Designing an antibody Fv against acylphosphatase

The target is an acylphosphatase from the Terrabacteria group, a small enzyme that hydrolyses acyl phosphates. The site covers a face of its beta sheet and the adjoining loops.

Target sequence: MTETPQRLTAWVHGRVQGVGFRWWTRARALELGLVGHATNHVDGRVLVIAEGERAALERLLELLRSPGTPGEVNLVVDSWEPARGGLNGFVER

Starting Fv: VH: QITLKESGPTLVKPTQTLTLTCTVSGFSLTIYNVHWIRQPPGKALEWLGVITDRGNKDYNAAFMSRLTITKDNSKNQVVLTMNNMDPVDTATYYCARLVVGSDDDAYWGQGTLVTVSS VL: DIQMTQSPSSLSASVGDRVTITCKASQDVIIELAWYQQKPGKAPKLLIYDGRFRYTGVPDRFSGSGYGTDFTFTISSLQPEDIATYFCQQYRRYPYTFGQGTKLEIK

Folding the sequences together gives this model.
Amino acid sequence: MTETPQRLTAWVHGRVQGVGFRWWTRARALELGLVGHATNHVDGRVLVIAEGERAALERLLELLRSPGTPGEVNLVVDSWEPARGGLNGFVER
Amino acid sequence: QITLKESGPTLVKPTQTLTLTCTVSGFSLTIYNVHWIRQPPGKALEWLGVITDRGNKDYNAAFMSRLTITKDNSKNQVVLTMNNMDPVDTATYYCARLVVGSDDDAYWGQGTLVTVSS
Amino acid sequence: DIQMTQSPSSLSASVGDRVTITCKASQDVIIELAWYQQKPGKAPKLLIYDGRFRYTGVPDRFSGSGYGTDFTFTISSLQPEDIATYFCQQYRRYPYTFGQGTKLEIK
Repeated sequence: MTETPQRLTAWVHGRVQGVGFRWWTRARALELGLVGHATNHVDGRVLVIAEGERAALERLLELLRSPGTPGEVNLVVDSWEPARGGLNGFVER
Repeated sequence: QITLKESGPTLVKPTQTLTLTCTVSGFSLTIYNVHWIRQPPGKALEWLGVITDRGNKDYNAAFMSRLTITKDNSKNQVVLTMNNMDPVDTATYYCARLVVGSDDDAYWGQGTLVTVSS
Repeated sequence: DIQMTQSPSSLSASVGDRVTITCKASQDVIIELAWYQQKPGKAPKLLIYDGRFRYTGVPDRFSGSGYGTDFTFTISSLQPEDIATYFCQQYRRYPYTFGQGTKLEIK
């Protein structure tokens, strides 16, 4: 049985820009074998888009909500879709 | 150097089947998706479908009853087949790597004009 | 399907003018919107991706802004070589869809 890769879209609210949060997120995503990006948004949020196995994505989401993050995460709003593919690596933006 | 190039017939009669081949160079079809897009003269671009790095396909519902996309990773070829062509299908057909959120994702073929007429 | 509506459909401006084109999506596309330039007989050329990031080699006079459903593309100082049609494209969901285009002419 082949599991279908998923796509996580997560909006991260809090004091999350300029504190190493995107760097930390990339490191965790790479450890989990995920592809995608973490992108600063103009309103102070960080957008995280990640694709891979559902279990790895759920682990990433758990980490984004954990007290171990750089800065201070107040809220993570998540949504899920089938992966599109074609992504390579995990980048900060 | 990354390139995509469309090849195939430029004139097709109504009811015939169109087959176009996209030959790619400089990247692997096992890593990147390839899309087919068309543009009728003077009109907006229309997305036809995609074949993914894993070989999965997604088609625009407007065309999916007569559209097939396949690929051969070892030959660097992606093939579009469209059945039952009609004069309204006259368009420039492109294959492309489309943007997915990276600054190295956008590569379009030069396009090939396919005219459907008697 | 997500419909993309551009405004205006055509535009005439002078060299040095600031040009603004808008694109509205019928559903939330988050940031997954691109802007293309297309000259007659040529394939589209990517200018802006993810709403605001300039593609490699694109001049600074081209910029994008917005998120969600409302996006804006700007040429800060129009140059003669910018005569073209400009399209937006969403890549949030299949089928990918394109705006109808804005034809830009120099007076």

All structures and binding outcomes here are computed, and none has been checked by experiment. Numbering is sequential along each chain. Binder residues are marked heavy or light, and the template is the best design so far.

At the start, light I30 and light I31 rest on target L47 in the sheet, while the heavy chain meets the target loop from R84 to N88. Light E32 forms salt bridges with target R7 and R84, light D50 with target R93, and light R92 and light R93 with target E81.

1. Light R92Q replaces a CDR-L3 arginine that pairs with target E81, lies near target R7 and R84, and hydrogen-bonds to the latter through its backbone. With this replacement, predicted affinity falls. No reliable pose emerges, but the salt bridge may be worth more than relief from the nearby positive charges.

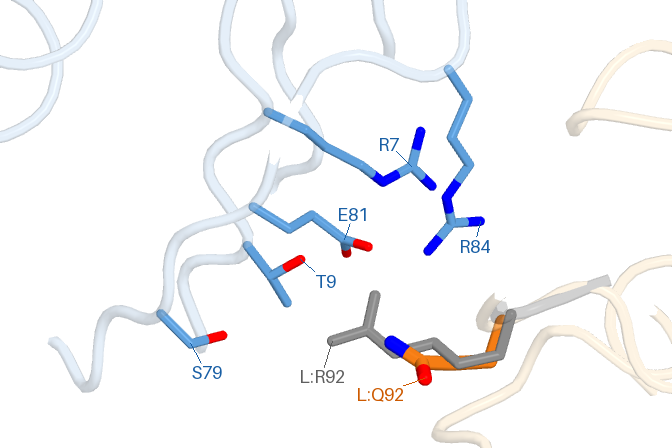
Light R92Q, with the old side chain in gray, the new one in orange, and target residues including R7, E81 and R84 in blue. These views use one predicted model apiece and draw its polar contacts as dashes; some don't hold up in repeat predictions, and the text doesn't count them.

2. Heavy I31K/D53N/V100E changes each heavy CDR. Heavy I31 grazes target G86, heavy D53 grazes target G85 and G86, and heavy V100 rests on target L87. Following these replacements, the modelled complex shows greatly impaired binding. The pose is uncertain, and the loss cannot be assigned to any one change.

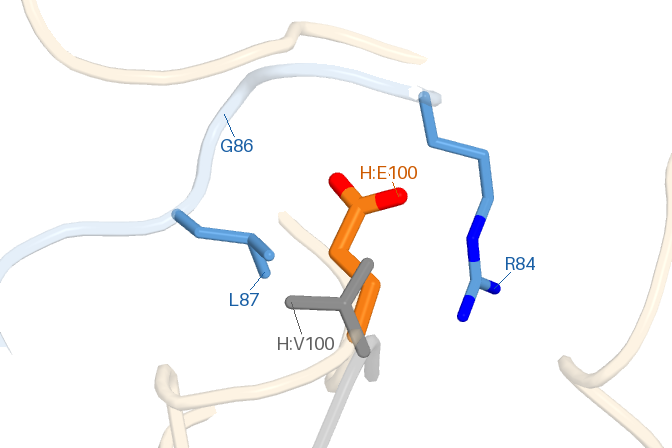
Heavy V100E with target R84, G86 and L87.

3. Heavy S102T adds a methyl group to a CDR-H3 serine that only brushes target R93. The prediction is affinity-enhancing, and this variant becomes the template. The threonine sits against target G36 and L87, so its methyl probably fills a small nonpolar space.

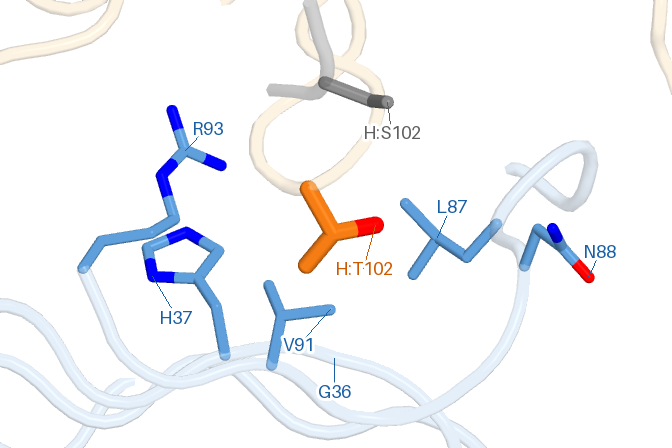
Heavy S102T with target G36, L87, N88 and R93.

4. Heavy V99Y replaces a CDR-H3 valine that has no lasting target contact. It is worth a look because it impairs predicted binding, even though the tyrosine gains a hydrogen bond to target R93. Fitting the ring into this version of the binder may cost more than the bond returns.

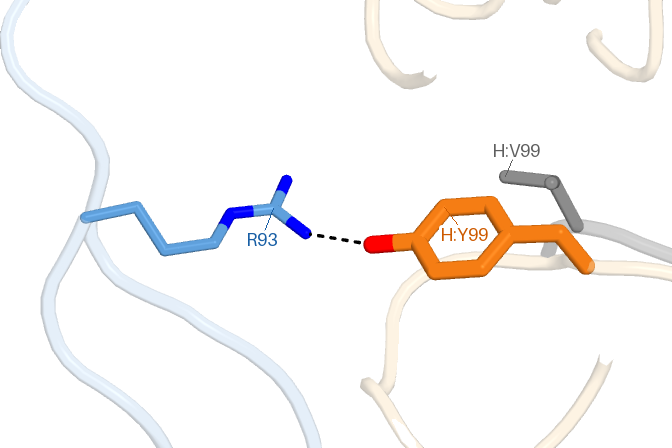
Heavy V99Y with target R93.

5. Light I30Y/R92Y/Y94S alters CDR-L1 and CDR-L3. Light I30 lies against target W11 and L47, light R92 bonds with target T9, E81 and R84, and light Y94 skims target R84. This variant is expected to lose much of its affinity. It has no dependable pose; crowding on the sheet and loss of the salt bridge are both plausible causes.

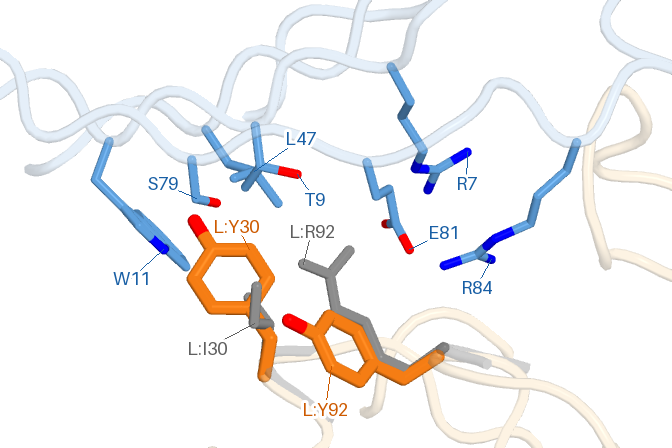
Light I30Y/R92Y laid onto the earlier design's pose, with target W11, L47, E81 and R84.

6. Light R92N puts a short amide in place of the arginine that bonds with target T9, E81 and R84. With it, computed affinity drops. Only the backbone bond to target R84 survives, and neighbouring light R93 also loses its salt bridge to target E81. The arginine seems to help hold CDR-L3 against that glutamate.

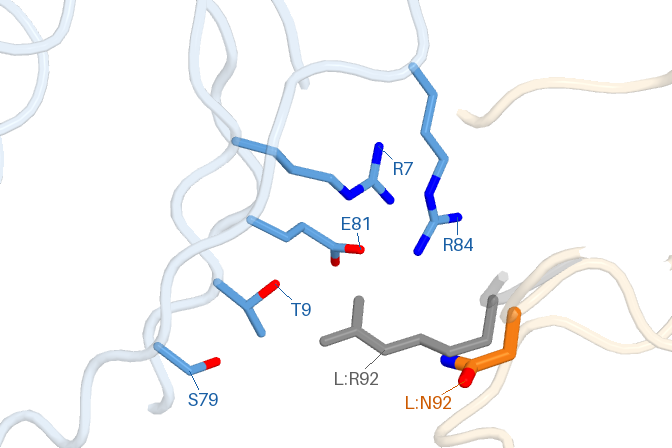
Light R92N with target T9, E81 and R84.

7. Heavy R54Y replaces a CDR-H2 arginine that just reaches target P5. Following the change, the complex shows weaker predicted binding. The tyrosine finds no stable partner and the pose shifts, though so marginal a lost contact hardly explains the result.

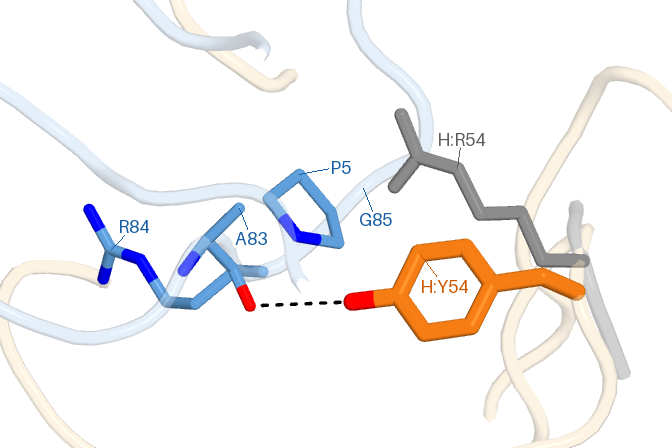
Heavy R54Y with target P5, A83, R84 and G85.

8. Heavy I31K replaces a CDR-H1 isoleucine that, in the current template, leans on target N88. It is predicted to enhance affinity and is carried forward. The lysine only grazes target G86 and N88, while heavy D53 now settles against target G85. A flexible, polar residue at this edge may let the nearby loops seat better.

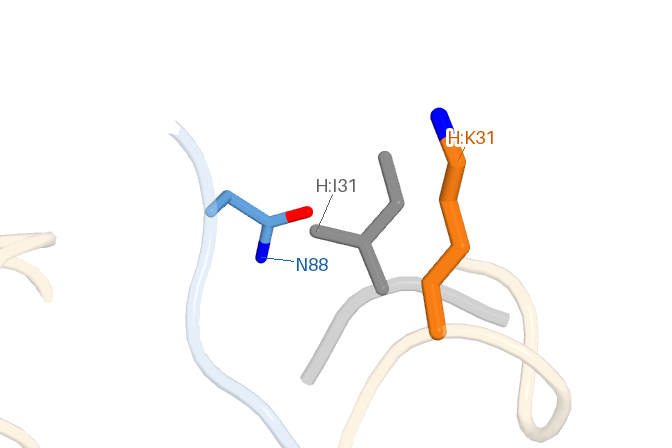
Heavy I31K with target N88.

9. Heavy V99Y returns on the updated template, where the valine still has no regular partner. The repeat deserves a look, because modelled binding again suffers. The tyrosine bonds to target R93 and light I30 gains contact with target L47, so the contacts alone do not account for the loss.

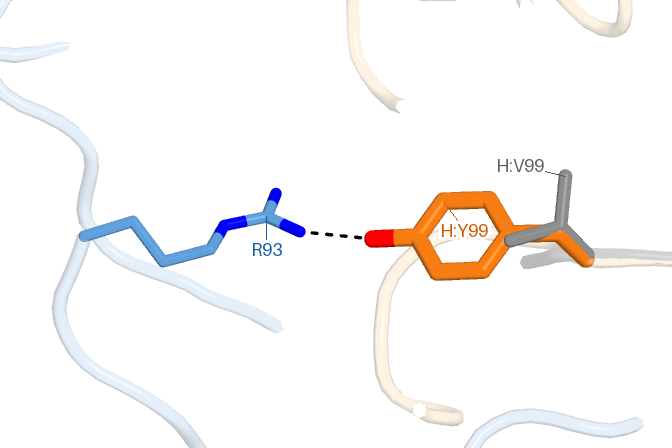
Heavy V99Y beside target R93.

10. Light R92Q also returns, removing the arginine that pairs with target E81 near target R7 and R84. The variant is predicted to lose affinity. Glutamine keeps the backbone bond to target R84, but light R93 lets go of target E81 and light Y67 leaves target V42. The resemblance to asparagine suggests that charge matters at light 92.

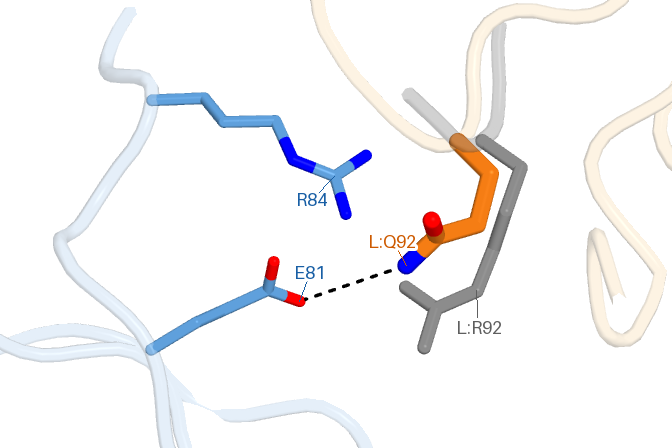
Light R92Q with target E81 and R84.

11. Heavy D53N neutralises an aspartate that rests on target G85 and hydrogen-bonds to the backbone of target G86. With this replacement, predicted affinity declines. Asparagine keeps the bond but loses the packing, so the carboxylate may seat CDR-H2 more snugly on this glycine-rich loop.

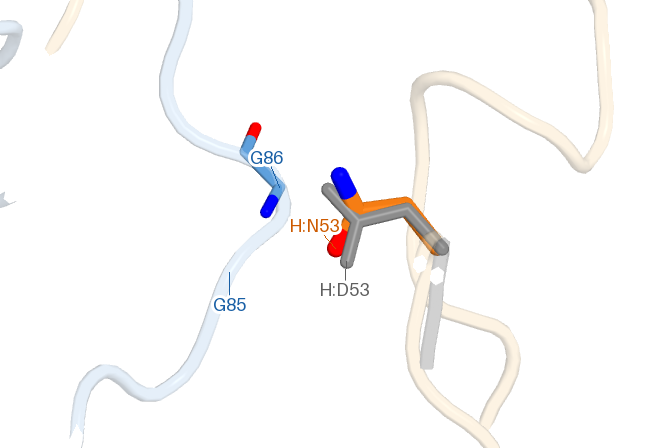
Heavy D53N with target G85 and G86.

12. Heavy V99Y/V100E comes together with light R93K. Beforehand, heavy V99 has no steady partner, heavy V100 lies on target L87, and light R93 pairs with target E81. Following these replacements, the complex shows greatly improved predicted binding, and all three enter the template. Heavy Y99 hydrogen-bonds to target R93, the backbone of heavy E100 bonds to target R84, and light K93 only skims target E81. Light I30 gains packing on target L47 and I49, as does light R52 on target V42, while heavy Y32 releases target N88 and heavy N33 loses its bond to target R84. Since the tyrosine was unfavourable alone, the replacements probably cooperate to reseat the interface.

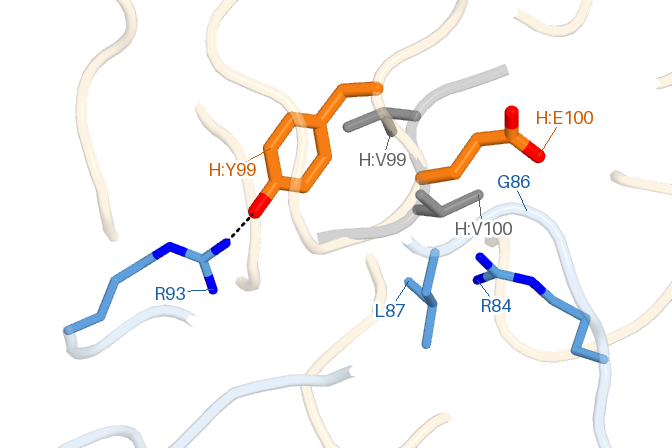
Heavy V99Y/V100E with target R84, G86, L87 and R93.

13. Light I31W replaces the CDR-L1 isoleucine resting on target L47. The prediction is strongly affinity-reducing. No convincing pose is found, perhaps because an indole is too large for the space against the sheet.

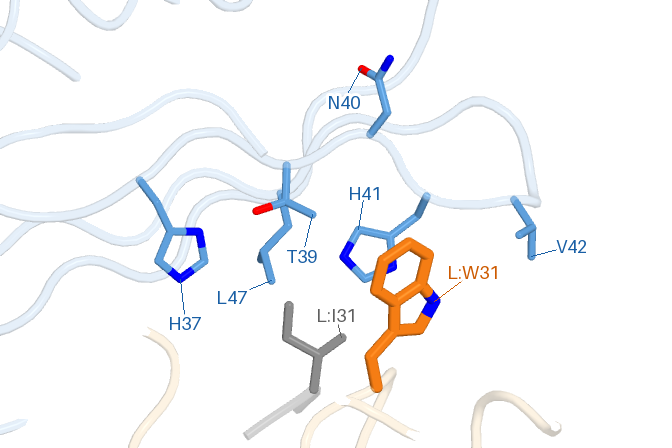
Light I31W with target T39, H41 and L47.

14. Heavy N33T is combined with light F53W/Y91E. Heavy N33 brushes target G86, light F53 lies against target T39 and R93, and the backbone of light Y91 bonds to target R84. The combination is worth noting because it severely impairs computed binding. The pose is unresolved; a larger ring and a new charge could each disturb the fit, but their effects cannot be separated.

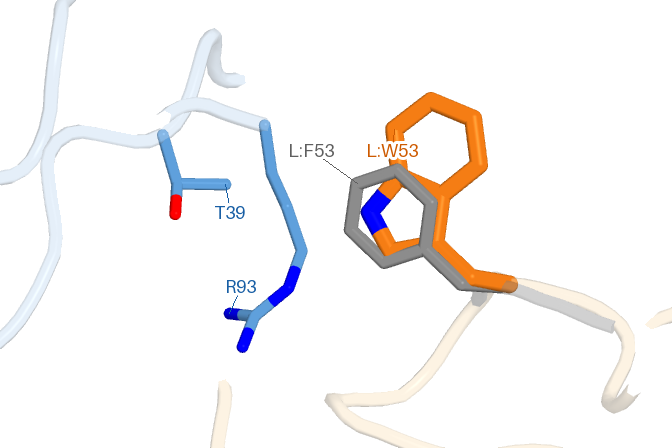
Light F53W laid onto the earlier design's pose, with target T39 and R93.

15. Heavy Y99V/E100V/T102S restores the starting CDR-H3. In the template, heavy Y99 bonds to target R93, heavy E100 to target R84, and heavy T102 to the backbone of target N88 while resting on target G36 and L87. The variant is expected to lose a great deal of affinity. Heavy V100 regains target L87, but heavy V99 and heavy S102 hold nothing steadily. The light chain also loses contact with target I49 and V42, suggesting that CDR-H3 influences how the whole Fv sits.

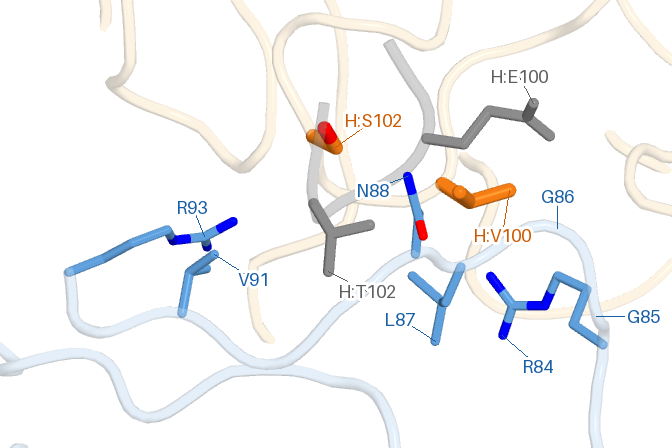
Heavy E100V/T102S with target R84, L87, N88 and R93.

16. Heavy Y99V alone removes the tyrosine bonded to target R93. With it, predicted affinity falls sharply. Valine makes no lasting contact, light I30 trades target I49 for W11, and light Y67 loses target W11 and R45. This isolates the tyrosine as important here. Its value apparently depends on heavy E100, light K93 or both, since it made the same bond without them and was unfavourable.

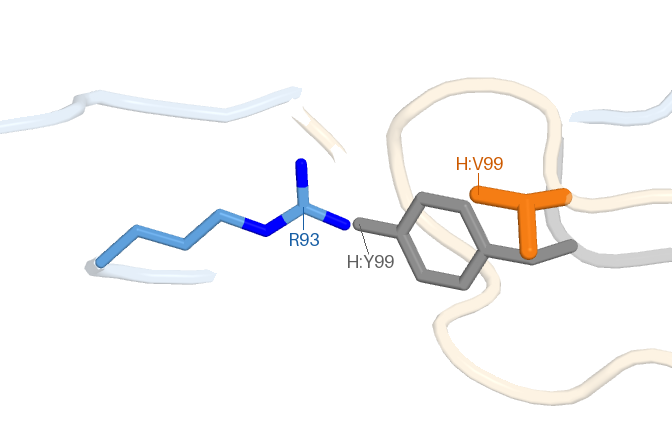
Heavy Y99V with target R93.

17. Light Y55A trims a CDR-L2 tyrosine with no persistent target contact. Following the change, modelled binding is about the same, and the template is kept. Alanine makes no steady contact either, which probably explains the tolerance. Elsewhere, CDR-H1 gains contacts with target R84 and N88 as heavy E100, light I30 and light R52 lose some, so these may be interchangeable.

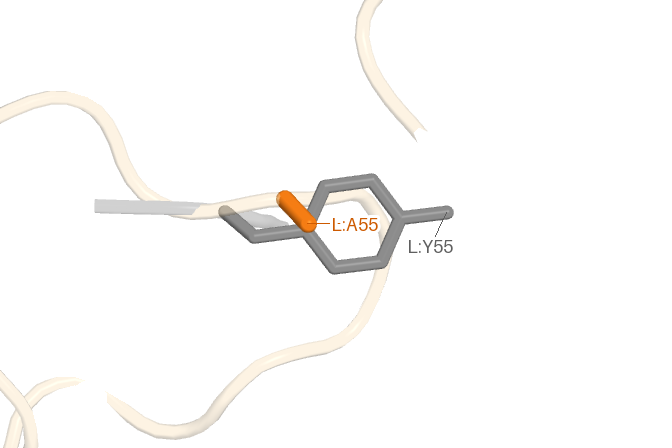
Light Y55A, with no target residue close enough to draw.

18. Heavy R54N/E100V is combined with light R52Y. Heavy R54 has no regular partner, the backbone of heavy E100 bonds to target R84, and light R52 bonds to the backbone of target N40 and leans on target V42. The set is predicted to be strongly affinity-reducing. Heavy N54 remains unengaged, heavy V100 returns to target L87, and light Y52 merely grazes target V42. Light-chain packing on target W11, I49 and R93 is also reduced. A looser hold on the sheet is a likely cause, though no single replacement can be blamed.

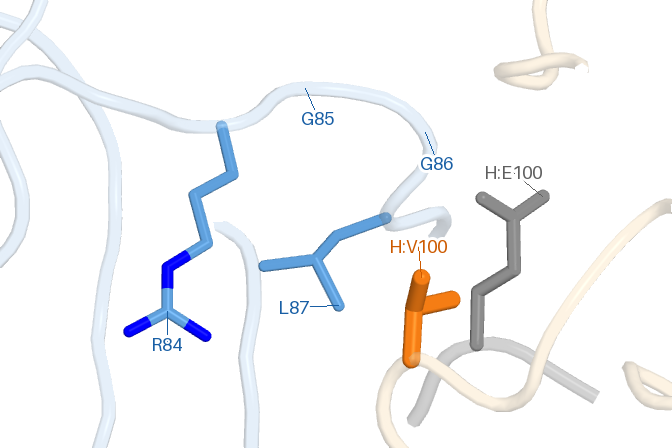
Heavy E100V with target R84, G85, G86 and L87.

The best design overall is variant 12, which carries heavy I31K/V99Y/V100E/S102T and light R93K. It is predicted to bind far better than the starting Fv, and its interface is modelled with confidence.

Final Fv: VH: QITLKESGPTLVKPTQTLTLTCTVSGFSLTKYNVHWIRQPPGKALEWLGVITDRGNKDYNAAFMSRLTITKDNSKNQVVLTMNNMDPVDTATYYCARLYEGTDDDAYWGQGTLVTVSS VL: DIQMTQSPSSLSASVGDRVTITCKASQDVIIELAWYQQKPGKAPKLLIYDGRFRYTGVPDRFSGSGYGTDFTFTISSLQPEDIATYFCQQYRKYPYTFGQGTKLEIK

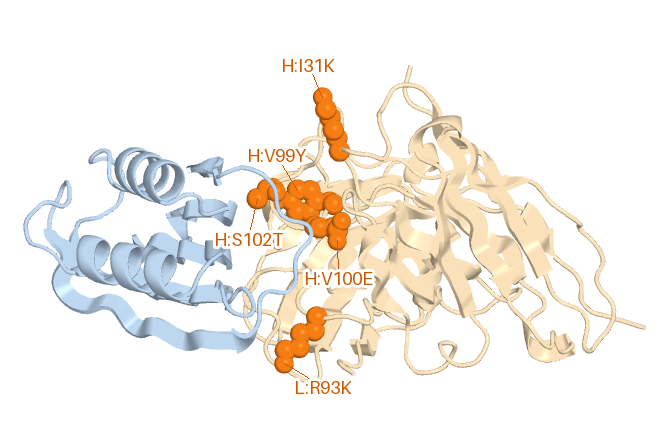
The final complex, with the target in pale blue, the binder in pale orange and side chains that differ from the start as orange spheres.

On this target's sheet, the predictions favour nonpolar side chains that fit closely: light I30 and light I31 around target L47, light F53 on target T39 and R93, and framework light Y67 on target W11 and H41. Around these they favour complementary charges, with light E32 facing target R7 and R84, light D50 facing target R93, and light R92 facing target E81. Of these positions, only light 31 and light 92 are tested individually.

On the heavy chain, they favour threonine at 102 against target G36 and L87, aspartate at 53, and lysine over isoleucine at 31. Tyrosine at heavy 99, reaching target R93, is favoured only in designs that also carry heavy E100 and light K93, so those three are best kept together. Light 55 tolerates alanine.

The predictions argue against neutral amides at light 92 or heavy 53, tryptophan at light 31 and tyrosine at heavy 54. New or larger rings at light 30, 52 and 53 are also suspect, although they appear only in combined replacements.